Interviewer: The target is an SH3b domain-containing protein from Desulfuromonadia, possibly just one domain of it.

Target sequence: MWFLRTGVLLWLLSTVAIGTVSAAPPPARPETGKGVLLVKNSLAHDNAGGGSFVVIYREPGIGRIGELRVASLPALAGVVKTPPGVLALAVTATKGEWLRVHYDDAGRSGWLEPRRTWTYLTWEEYLRGKTARLLRGLRKEFYLARSGPDGSAPELPPLTPERSMRILDVDGDRARVLVDLSVMAWLRWRDPDGRLLITVE

Starting nanobody sequence: QVQLQESGGGLVQAGGSLRLSCAASGTITDNTLDGWYRQAPGKQREWVAGILLDWLKLYADFVKGRFTISRDNAKNTVFLQMNSLKPEDTAVYYCNRPLVTPYGPSGPWGKGTQVTVSS

In silico complex, binder last:
């Protein structure tokens, strides 16, 4: 019984299966952590070839987990745009110069010492002046904007997912934005679980 | 009521430069958005550039890389440096300091300053 339909599915896979496979479920929205590490990964930038490597530790400088290609680290690609050859990594903690990042797609974290050519910014520092848009398919509450920073400030008309906005500053989970070159508004840029609600350019 | 007076326009050859000034009254705050606008004959007024917080500078695509907005808060003066001017930049240029509203820039508009770029 199971094998009688296999032959028909094989023929349909050549013509329609792309639509039915319709991609894996969308990845979860990226966790933000405390800030972003901008890493240069140009073939010509850090060495003669092959891209950059970084050593990951269980604790700052202790308990070496391994040496990984920087390009293999979970990046904010697809939601945070960067110049070519630059990766954006979410930083979950800091200790002195040491930065904690996720080092695989299973969400495991470890500590690295950033190179001098890499830049760490808090999200407040990074987002300032960036162009952003709210993601599609969010719960209705995440499209609400307010006329002031207080959670009780009067509501503004809801934003649409395609509406471009300029981030002026960030306070915790909220951002002050400029919409249509004239409207100051306050909204969430990340949800209560610390995941992005926006794309950033 | 904020009063704005534009100056610095004139006739210039294509490829040339001009610097517009906008003398303003009133007080600059963290919510003071200053903008430059232009209107060619028979066309709608269009936004050219904006400045907020003295670090956030915004430009329309048709002037990006050629025009630079700046603001001198001590003199309450807004500037537009226009380089690599083209005949299609010919227009009356206006500055505006809209009241912060959810509905966009507000009047009244000044007389503006004429910019004419010859081929």
């Amino acid at each position: 019984m199971w094998f009688l339909r296999t032959g028909v599915l094989l023929w349909l896979l050549s013509t329609v299966a792309i639509g039915t496979v319709s991609a894996a479920p969308p990845p979860a929205r990226p966790e933000t952590g405390k800030g972003v590490l901008l890493v240069k990964n140009s073939l010509a930038h850090d060495n003669a070839g092959g891209g950059s490597f970084v050593v990951i530790y269980r604790e700052p400088g202790i308990g070496r987990i391994g040496e990984l290609r920087v390009a293999s680290l979970p990046a904010l690609a697809g939601v945070v745009k960067t110049p070519p050859g630059v990766l954006a990594l979410a930083v979950t903690a800091t200790k002195g110069e040491w930065l904690r990042v996720h080092y695989d797609d299973a969400g495991r974290s470890g500590w690295l010492e950033p190179r001098r050519t890499w830049t760490y910014l808090t999200w407040e520092e990074y987002l300032r002046g960036k162009t952003a848009r709210l993601l599609r398919g969010l719960r209705k509450e995440f499209y609400l904007a307010r006329s002031g920073p207080d959670g009780s400030a009067p509501e503004l008309p809801p934003l649409t997912p395609e509406r471009s906005m300029r981030i002026l500053d960030v306070d915790g989970d909220r951002a002050r934005v400029l919409v249509d070159l004239s409207v100051m508004a306050w909204l969430r840029w990340r949800d209560p679980d610390g995941r992005l609600l926006i794309t950033v350019e | 009521q904020v009063q704005l007076q534009e100056s610095g326009g004139g006739l210039v050859q294509a490829g040339g430069s001009l610097r517009l000034s906008c003398a303003a009254s009133g007080t600059i705050t963290d919510n003071t958005l200053d903008g430059w606008y232009r209107q060619a004959p028979g066309k709608q007024r269009e936004w050219v550039a904006g400045i907020l917080l003295d670090w956030l500078k915004l430009y329309a695509d048709f002037v990006k890389g050629r025009f630079t907005i700046s603001r001198d808060n001590a003199k309450n003066t807004v500037f537009l440096q226009m380089n690599s001017l083209k005949p299609e930049d010919t227009a009356v240029y206006y500055c505006n300091r809209p009241l912060v509203t959810p509905y966009g820039p507000s009047g009244p508009w000044g007389k503006g300053t004429q910019v004419t770029v010859s081929s």

Designer: Every structure and binding outcome discussed here is a computational prediction, not a measurement.

Interviewer: Numbering sequentially along each chain, the first nanobody mutant combines Leu52 to Phe and Leu53 to Trp in CDR2 with Pro105 to Gln in CDR3. What happens?

Designer: Computed binding goes down. Neither the start nor this mutant, with its bulkier aromatic side chains, is placed reliably on the target, so contacts cannot explain the drop. The start remains the working design.

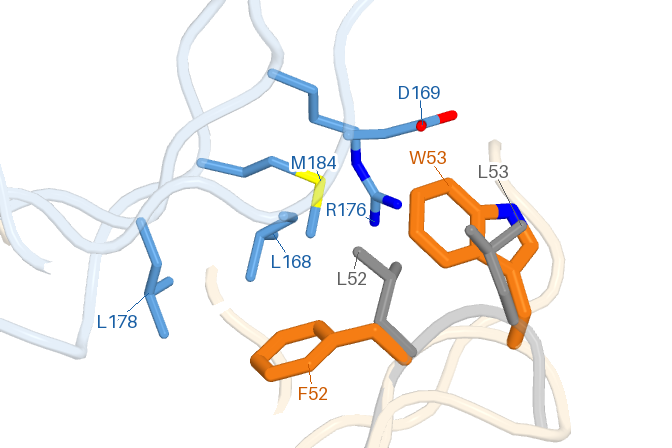
Binder Leu52 to Phe and Leu53 to Trp near target Leu168, Arg176 and Leu178, with old side chains gray, new ones orange and target residues blue. Dashes in these pictures mark polar contacts in a single prediction; the text counts only contacts that most of the models share.

Interviewer: What about Tyr103 to His and Gly104 to Ala, in CDR3?

Designer: The pair is predicted to be damaging. It shrinks a ring and restricts a flexible backbone, but the binding position stays uncertain, so the cause is unknown.

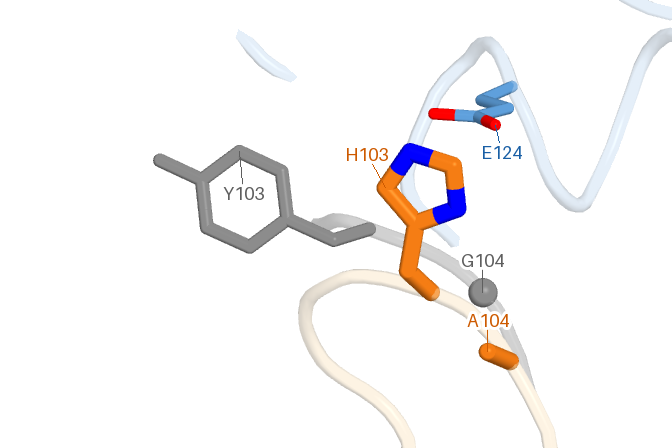
Binder Tyr103 to His and Gly104 to Ala, with target Glu124.

Interviewer: And Leu33 to Trp in CDR1, with Leu56 to Ile in CDR2?

Designer: That is predicted to destabilize the complex. Both sites remain hydrophobic while changing shape, and no dependable interface emerges to explain the result.

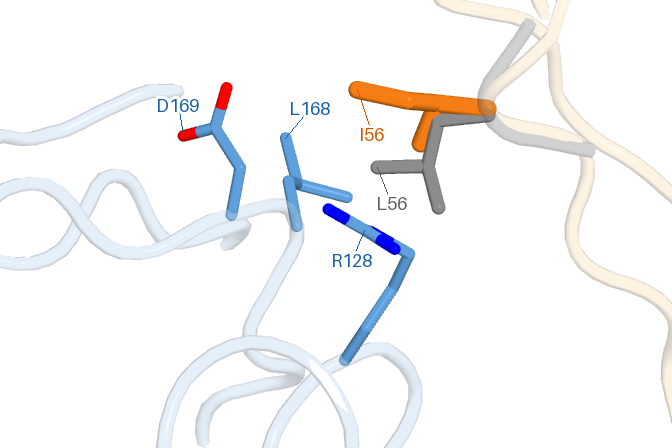
Binder Leu56 to Ile, with target Arg128, Leu168 and Asp169.

Interviewer: Suppose we take Leu33 to Gly and Gly104 to Arg.

Designer: Computed binding goes down against the start. CDR1 loses a side chain and CDR3 gains a positive charge, but the docking is too doubtful to interpret.

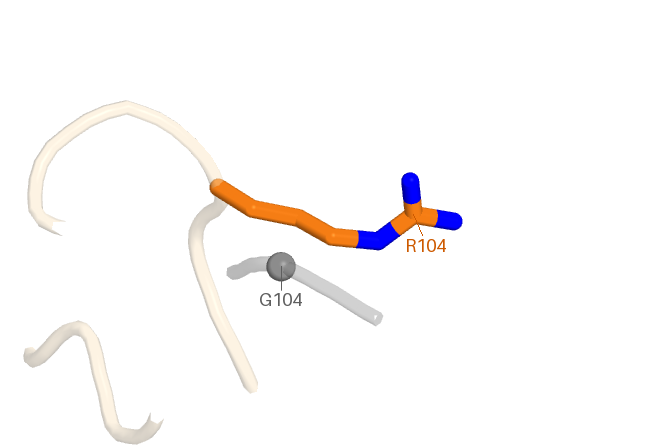
Binder Gly104 to Arg, with no target residue close enough to draw.

Interviewer: How does Gly104 to Arg fare alongside Asn31 to Arg in CDR1 and Leu52 to Gln?

Designer: This mutant is predicted to be damaging too. The loops become more polar and more positive without settling on any site.

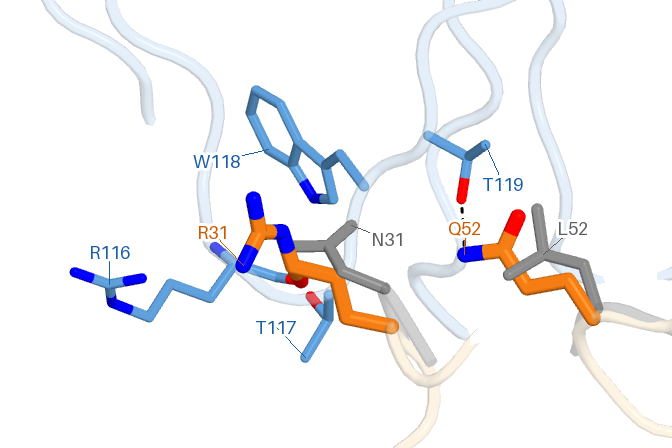
Binder Leu52 to Gln and Asn31 to Arg, with target Arg116, Thr117, Trp118 and Thr119.

Interviewer: Next come Leu33 to Val, Trp55 to Leu in CDR2, and Gly104 to Glu.

Designer: Together they are predicted to destabilize the complex, whose geometry remains unresolved. Both charges at 104 have now appeared in poorer mutants, though always with other replacements, so charge itself cannot be blamed.

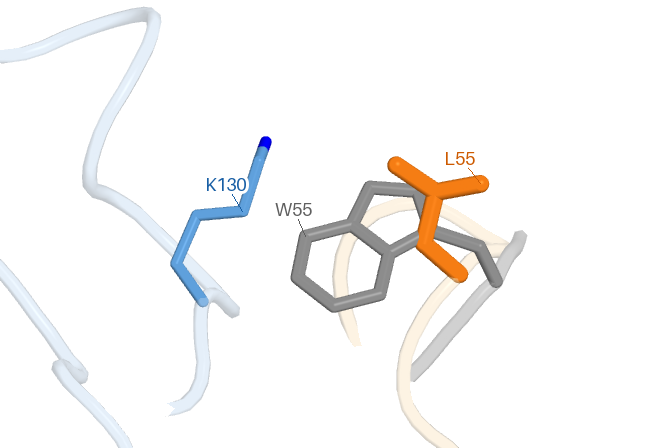
Binder Trp55 to Leu, with target Lys130.

Interviewer: What do Asp30 to Ile and Leu33 to Arg in CDR1 do with Tyr103 to Asn?

Designer: Computed binding goes down. CDR1 becomes more positive and CDR3 loses an aromatic ring, again with no trustworthy contacts to give a reason.

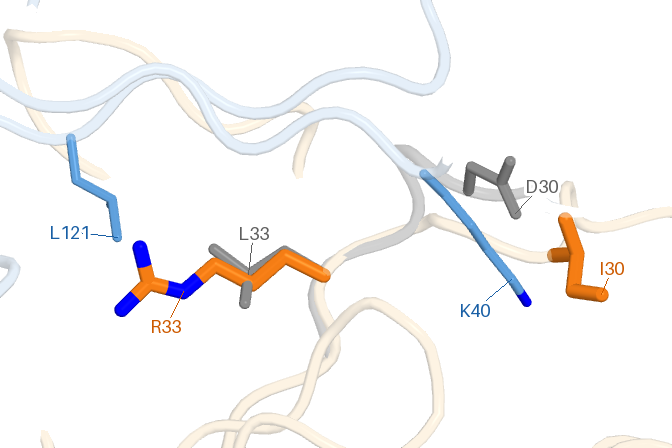
Binder Asp30 to Ile and Leu33 to Arg, with target Lys40 and Leu121.

Interviewer: And Thr29 to Asn in CDR1, with Pro102 to Val in CDR3?

Designer: The combination is predicted to be damaging. Valine lifts proline's backbone constraint, yet the nanobody's placement is still uncertain. The start stays as the working design.

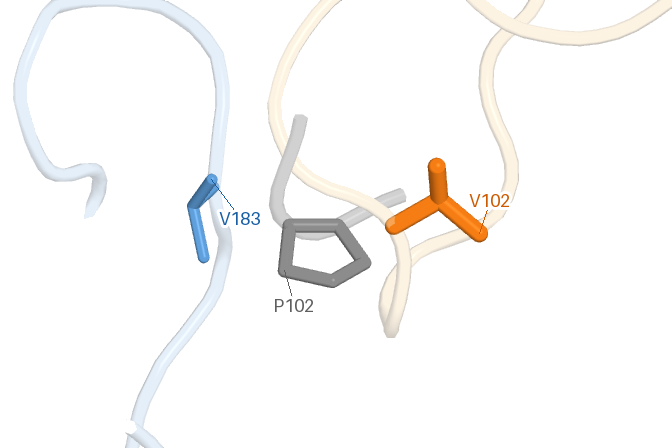
Binder Pro102 to Val, with target Val183.

Interviewer: What about Pro98 to Leu and Pro102 to Ala, both in CDR3?

Designer: Computed binding goes up sharply, and this becomes the working design. A credible binding mode now appears, with binder Ala102 resting against target Ser147 and Leu156, while Leu98 makes no consistent contact. Removing both prolines may let the loop take a shape that fits, with a small methyl group suiting that spot. Neither replacement can take the credit alone, and the valine mutant suggests that simply losing Pro102 is no guarantee.

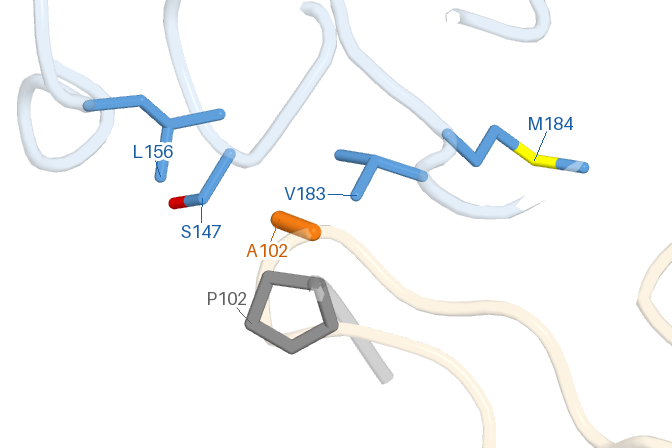
Binder Pro102 to Ala, with target Ser147, Leu156, Val183 and Met184.

Interviewer: From there, what follows from Lys57 to Thr in CDR2, plus Leu99 to Thr and Pro105 to Ala in CDR3?

Designer: They are predicted to be advantageous, and all are carried into the working design. Positions 57 and 99 have no lasting target contact before or after. Binder Pro105 already lies against target Ser182, and alanine keeps that contact while adding a hydrogen bond between their backbones. Unlike proline, alanine has an amide hydrogen to offer, which plausibly helps it pair with this target strand. Binder Tyr103 also gains contact with target Ser147 and Leu156, while binder Leu58 leaves target Leu181. The new bond is a likely contributor, but it is not isolated from the other changes.

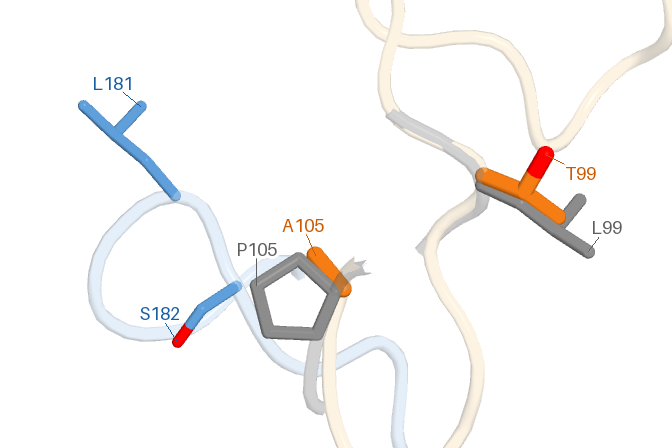
Binder Pro105 to Ala and Leu99 to Thr, with target Leu181 and Ser182.

Interviewer: Now Thr101 to Pro and Ala105 to Pro, in the same loop?

Designer: That is predicted to destabilize the complex severely, so neither is kept. In the working design, the backbones of binder Thr101 and Ala105 hydrogen-bond to those of target Met184 and Ser182, respectively. With the prolines, the whole binding mode becomes uncertain. Their rigid rings and missing amide hydrogens probably disrupt pairing with the strand. An earlier design docks credibly with Pro105, so Pro101 or the combination is the stronger suspect.

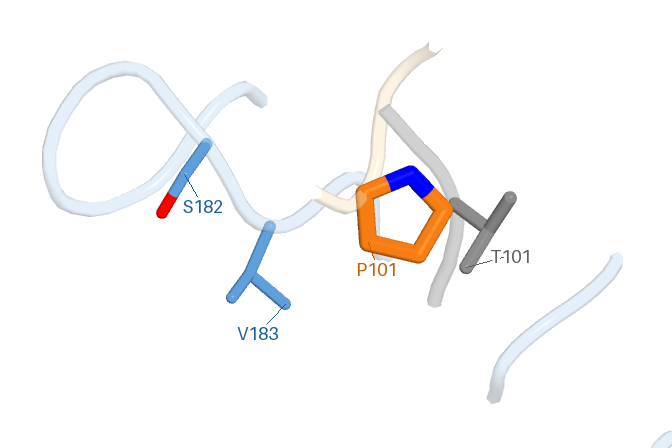
Binder Thr101 to Pro, with target Ser182 and Val183.

Interviewer: How about Leu53 to Ile and Leu56 to Phe in CDR2, with Leu98 to Ile?

Designer: Computed binding goes down steeply, and the working design stands. Binder Leu53 sits against target Leu168, a contact isoleucine loses. Binder Leu56 only grazes target Gly129, Arg166 and Leu168, whereas phenylalanine presses on Gly129, Ile167 and Leu168. Meanwhile binder Trp55 loses Gly129 and Leu168, so the new ring may be displacing a useful neighbor. Position 98 still only brushes target Leu181, and now Ser182 as well. Binder Leu33 loses target Leu181, though binder Val100 gains target Leu178. The lost hydrophobic contacts may outweigh the new ones.

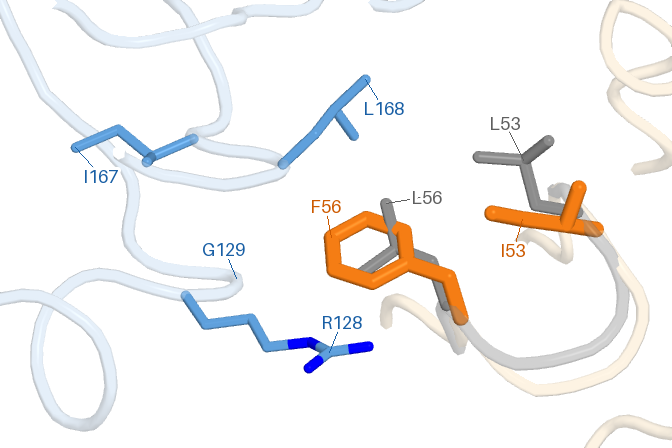
Binder Leu56 to Phe and Leu53 to Ile, with target Arg128, Gly129, Ile167 and Leu168.

Interviewer: And Leu98 to Ile paired with Leu58 to Phe in CDR2?

Designer: The pair is predicted to be highly damaging and is dropped. Binder Leu58 lies along target Arg166, and phenylalanine extends that to Leu178 and Leu181. Binder Val100 reaches target Leu178 too. However, Ile98 loses leucine's faint contact with Leu181, binder Ala102 loses its backbone bond to target Met184, and binder Tyr103 comes off target Ser147 and Leu156. Either the larger ring or isoleucine's branching near the backbone could be shifting CDR3.

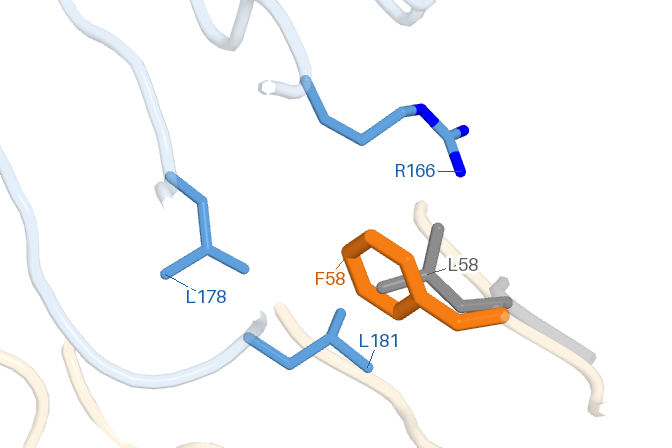
Binder Leu58 to Phe, with target Arg166, Leu178 and Leu181.

Interviewer: What happens with Thr101 to Ser, Ala102 to Thr and Tyr103 to Phe?

Designer: Computed binding goes down, so the working design is unchanged. Ser101 preserves the backbone bond to target Met184. Thr102 still touches target Ser147 and Leu156 but lacks alanine's bond to Met184, and Phe103 loses tyrosine's hold on Ser147 and Leu156. Binder Leu58 regains target Leu181. Extra bulk at 102 or the missing hydroxyl at 103 may unsettle the loop, but these cannot be separated.

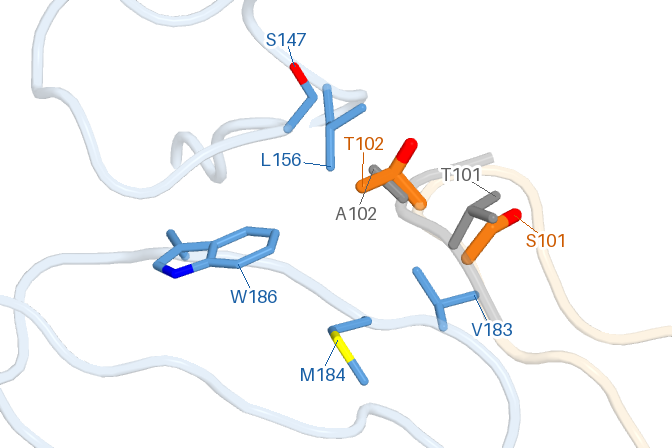
Binder Ala102 to Thr and Thr101 to Ser, with target Ser147, Leu156 and Met184.

Interviewer: And Leu56 to Ile with Leu98 to Gly?

Designer: They are predicted to destabilize the complex greatly and are not adopted. Ile56 makes firmer contact with target Arg166 and Leu168 than leucine does, and binder Leu58 gains target Leu181. But Gly98 no longer reaches Leu181, binder Leu33 loses it too, and binder Tyr103 loses target Ser147. Every mutant replacing Leu98 fares much worse, hinting that it supports the loop's shape, although each also alters CDR2.

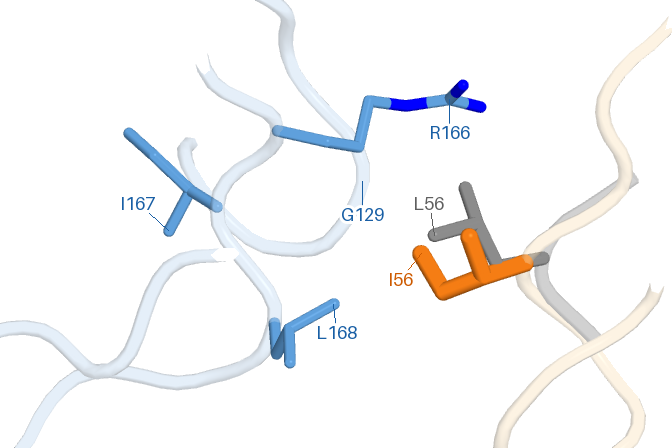
Binder Leu56 to Ile, with target Gly129, Arg166, Ile167 and Leu168.

Interviewer: Which design is best overall?

Designer: The one carrying Lys57 to Thr, Pro98 to Leu, Leu99 to Thr, Pro102 to Ala and Pro105 to Ala. Its computed binding is far above the start's, with moderate confidence in the interface.

Its sequence: QVQLQESGGGLVQAGGSLRLSCAASGTITDNTLDGWYRQAPGKQREWVAGILLDWLTLYADFVKGRFTISRDNAKNTVFLQMNSLKPEDTAVYYCNRLTVTAYGASGPWGKGTQVTVSS

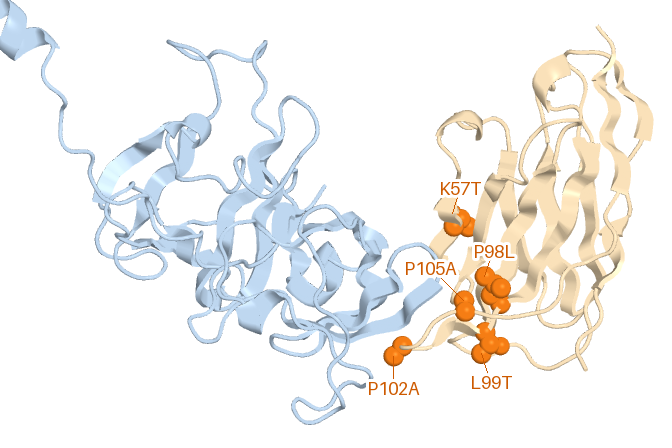
The whole final complex, with the target pale blue, the binder pale orange and side chains that differ from the start as orange spheres.

Interviewer: What does this target want from a binder?

Designer: The predictions favor a CDR3 that pairs with the target's strand, through backbone bonds from binder Thr101 and Ala102 to target Met184 and from binder Ala105 to target Ser182. Hydrophobic Val100 lies along target Ser182 to Met184, while small Ala102 and aromatic Tyr103 cover target Ser147 and Leu156.

They also favor hydrophobic cover around that strand. Binder Leu33 and framework Trp47 meet target Leu181, and binder Leu52, Leu53 and Trp55 gather on target Leu168, with the tryptophan also reaching Arg128 and Gly129. Binder Leu58 rests on target Arg166, and polar binder Asn31 on target Met184.

With the caution that replacements always come in groups, the predictions argue against prolines in the pairing stretch, more bulk at 102, phenylalanine at 56, 58 or 103, and replacing Leu98. New contacts appear to be a poor trade when they loosen the existing ones.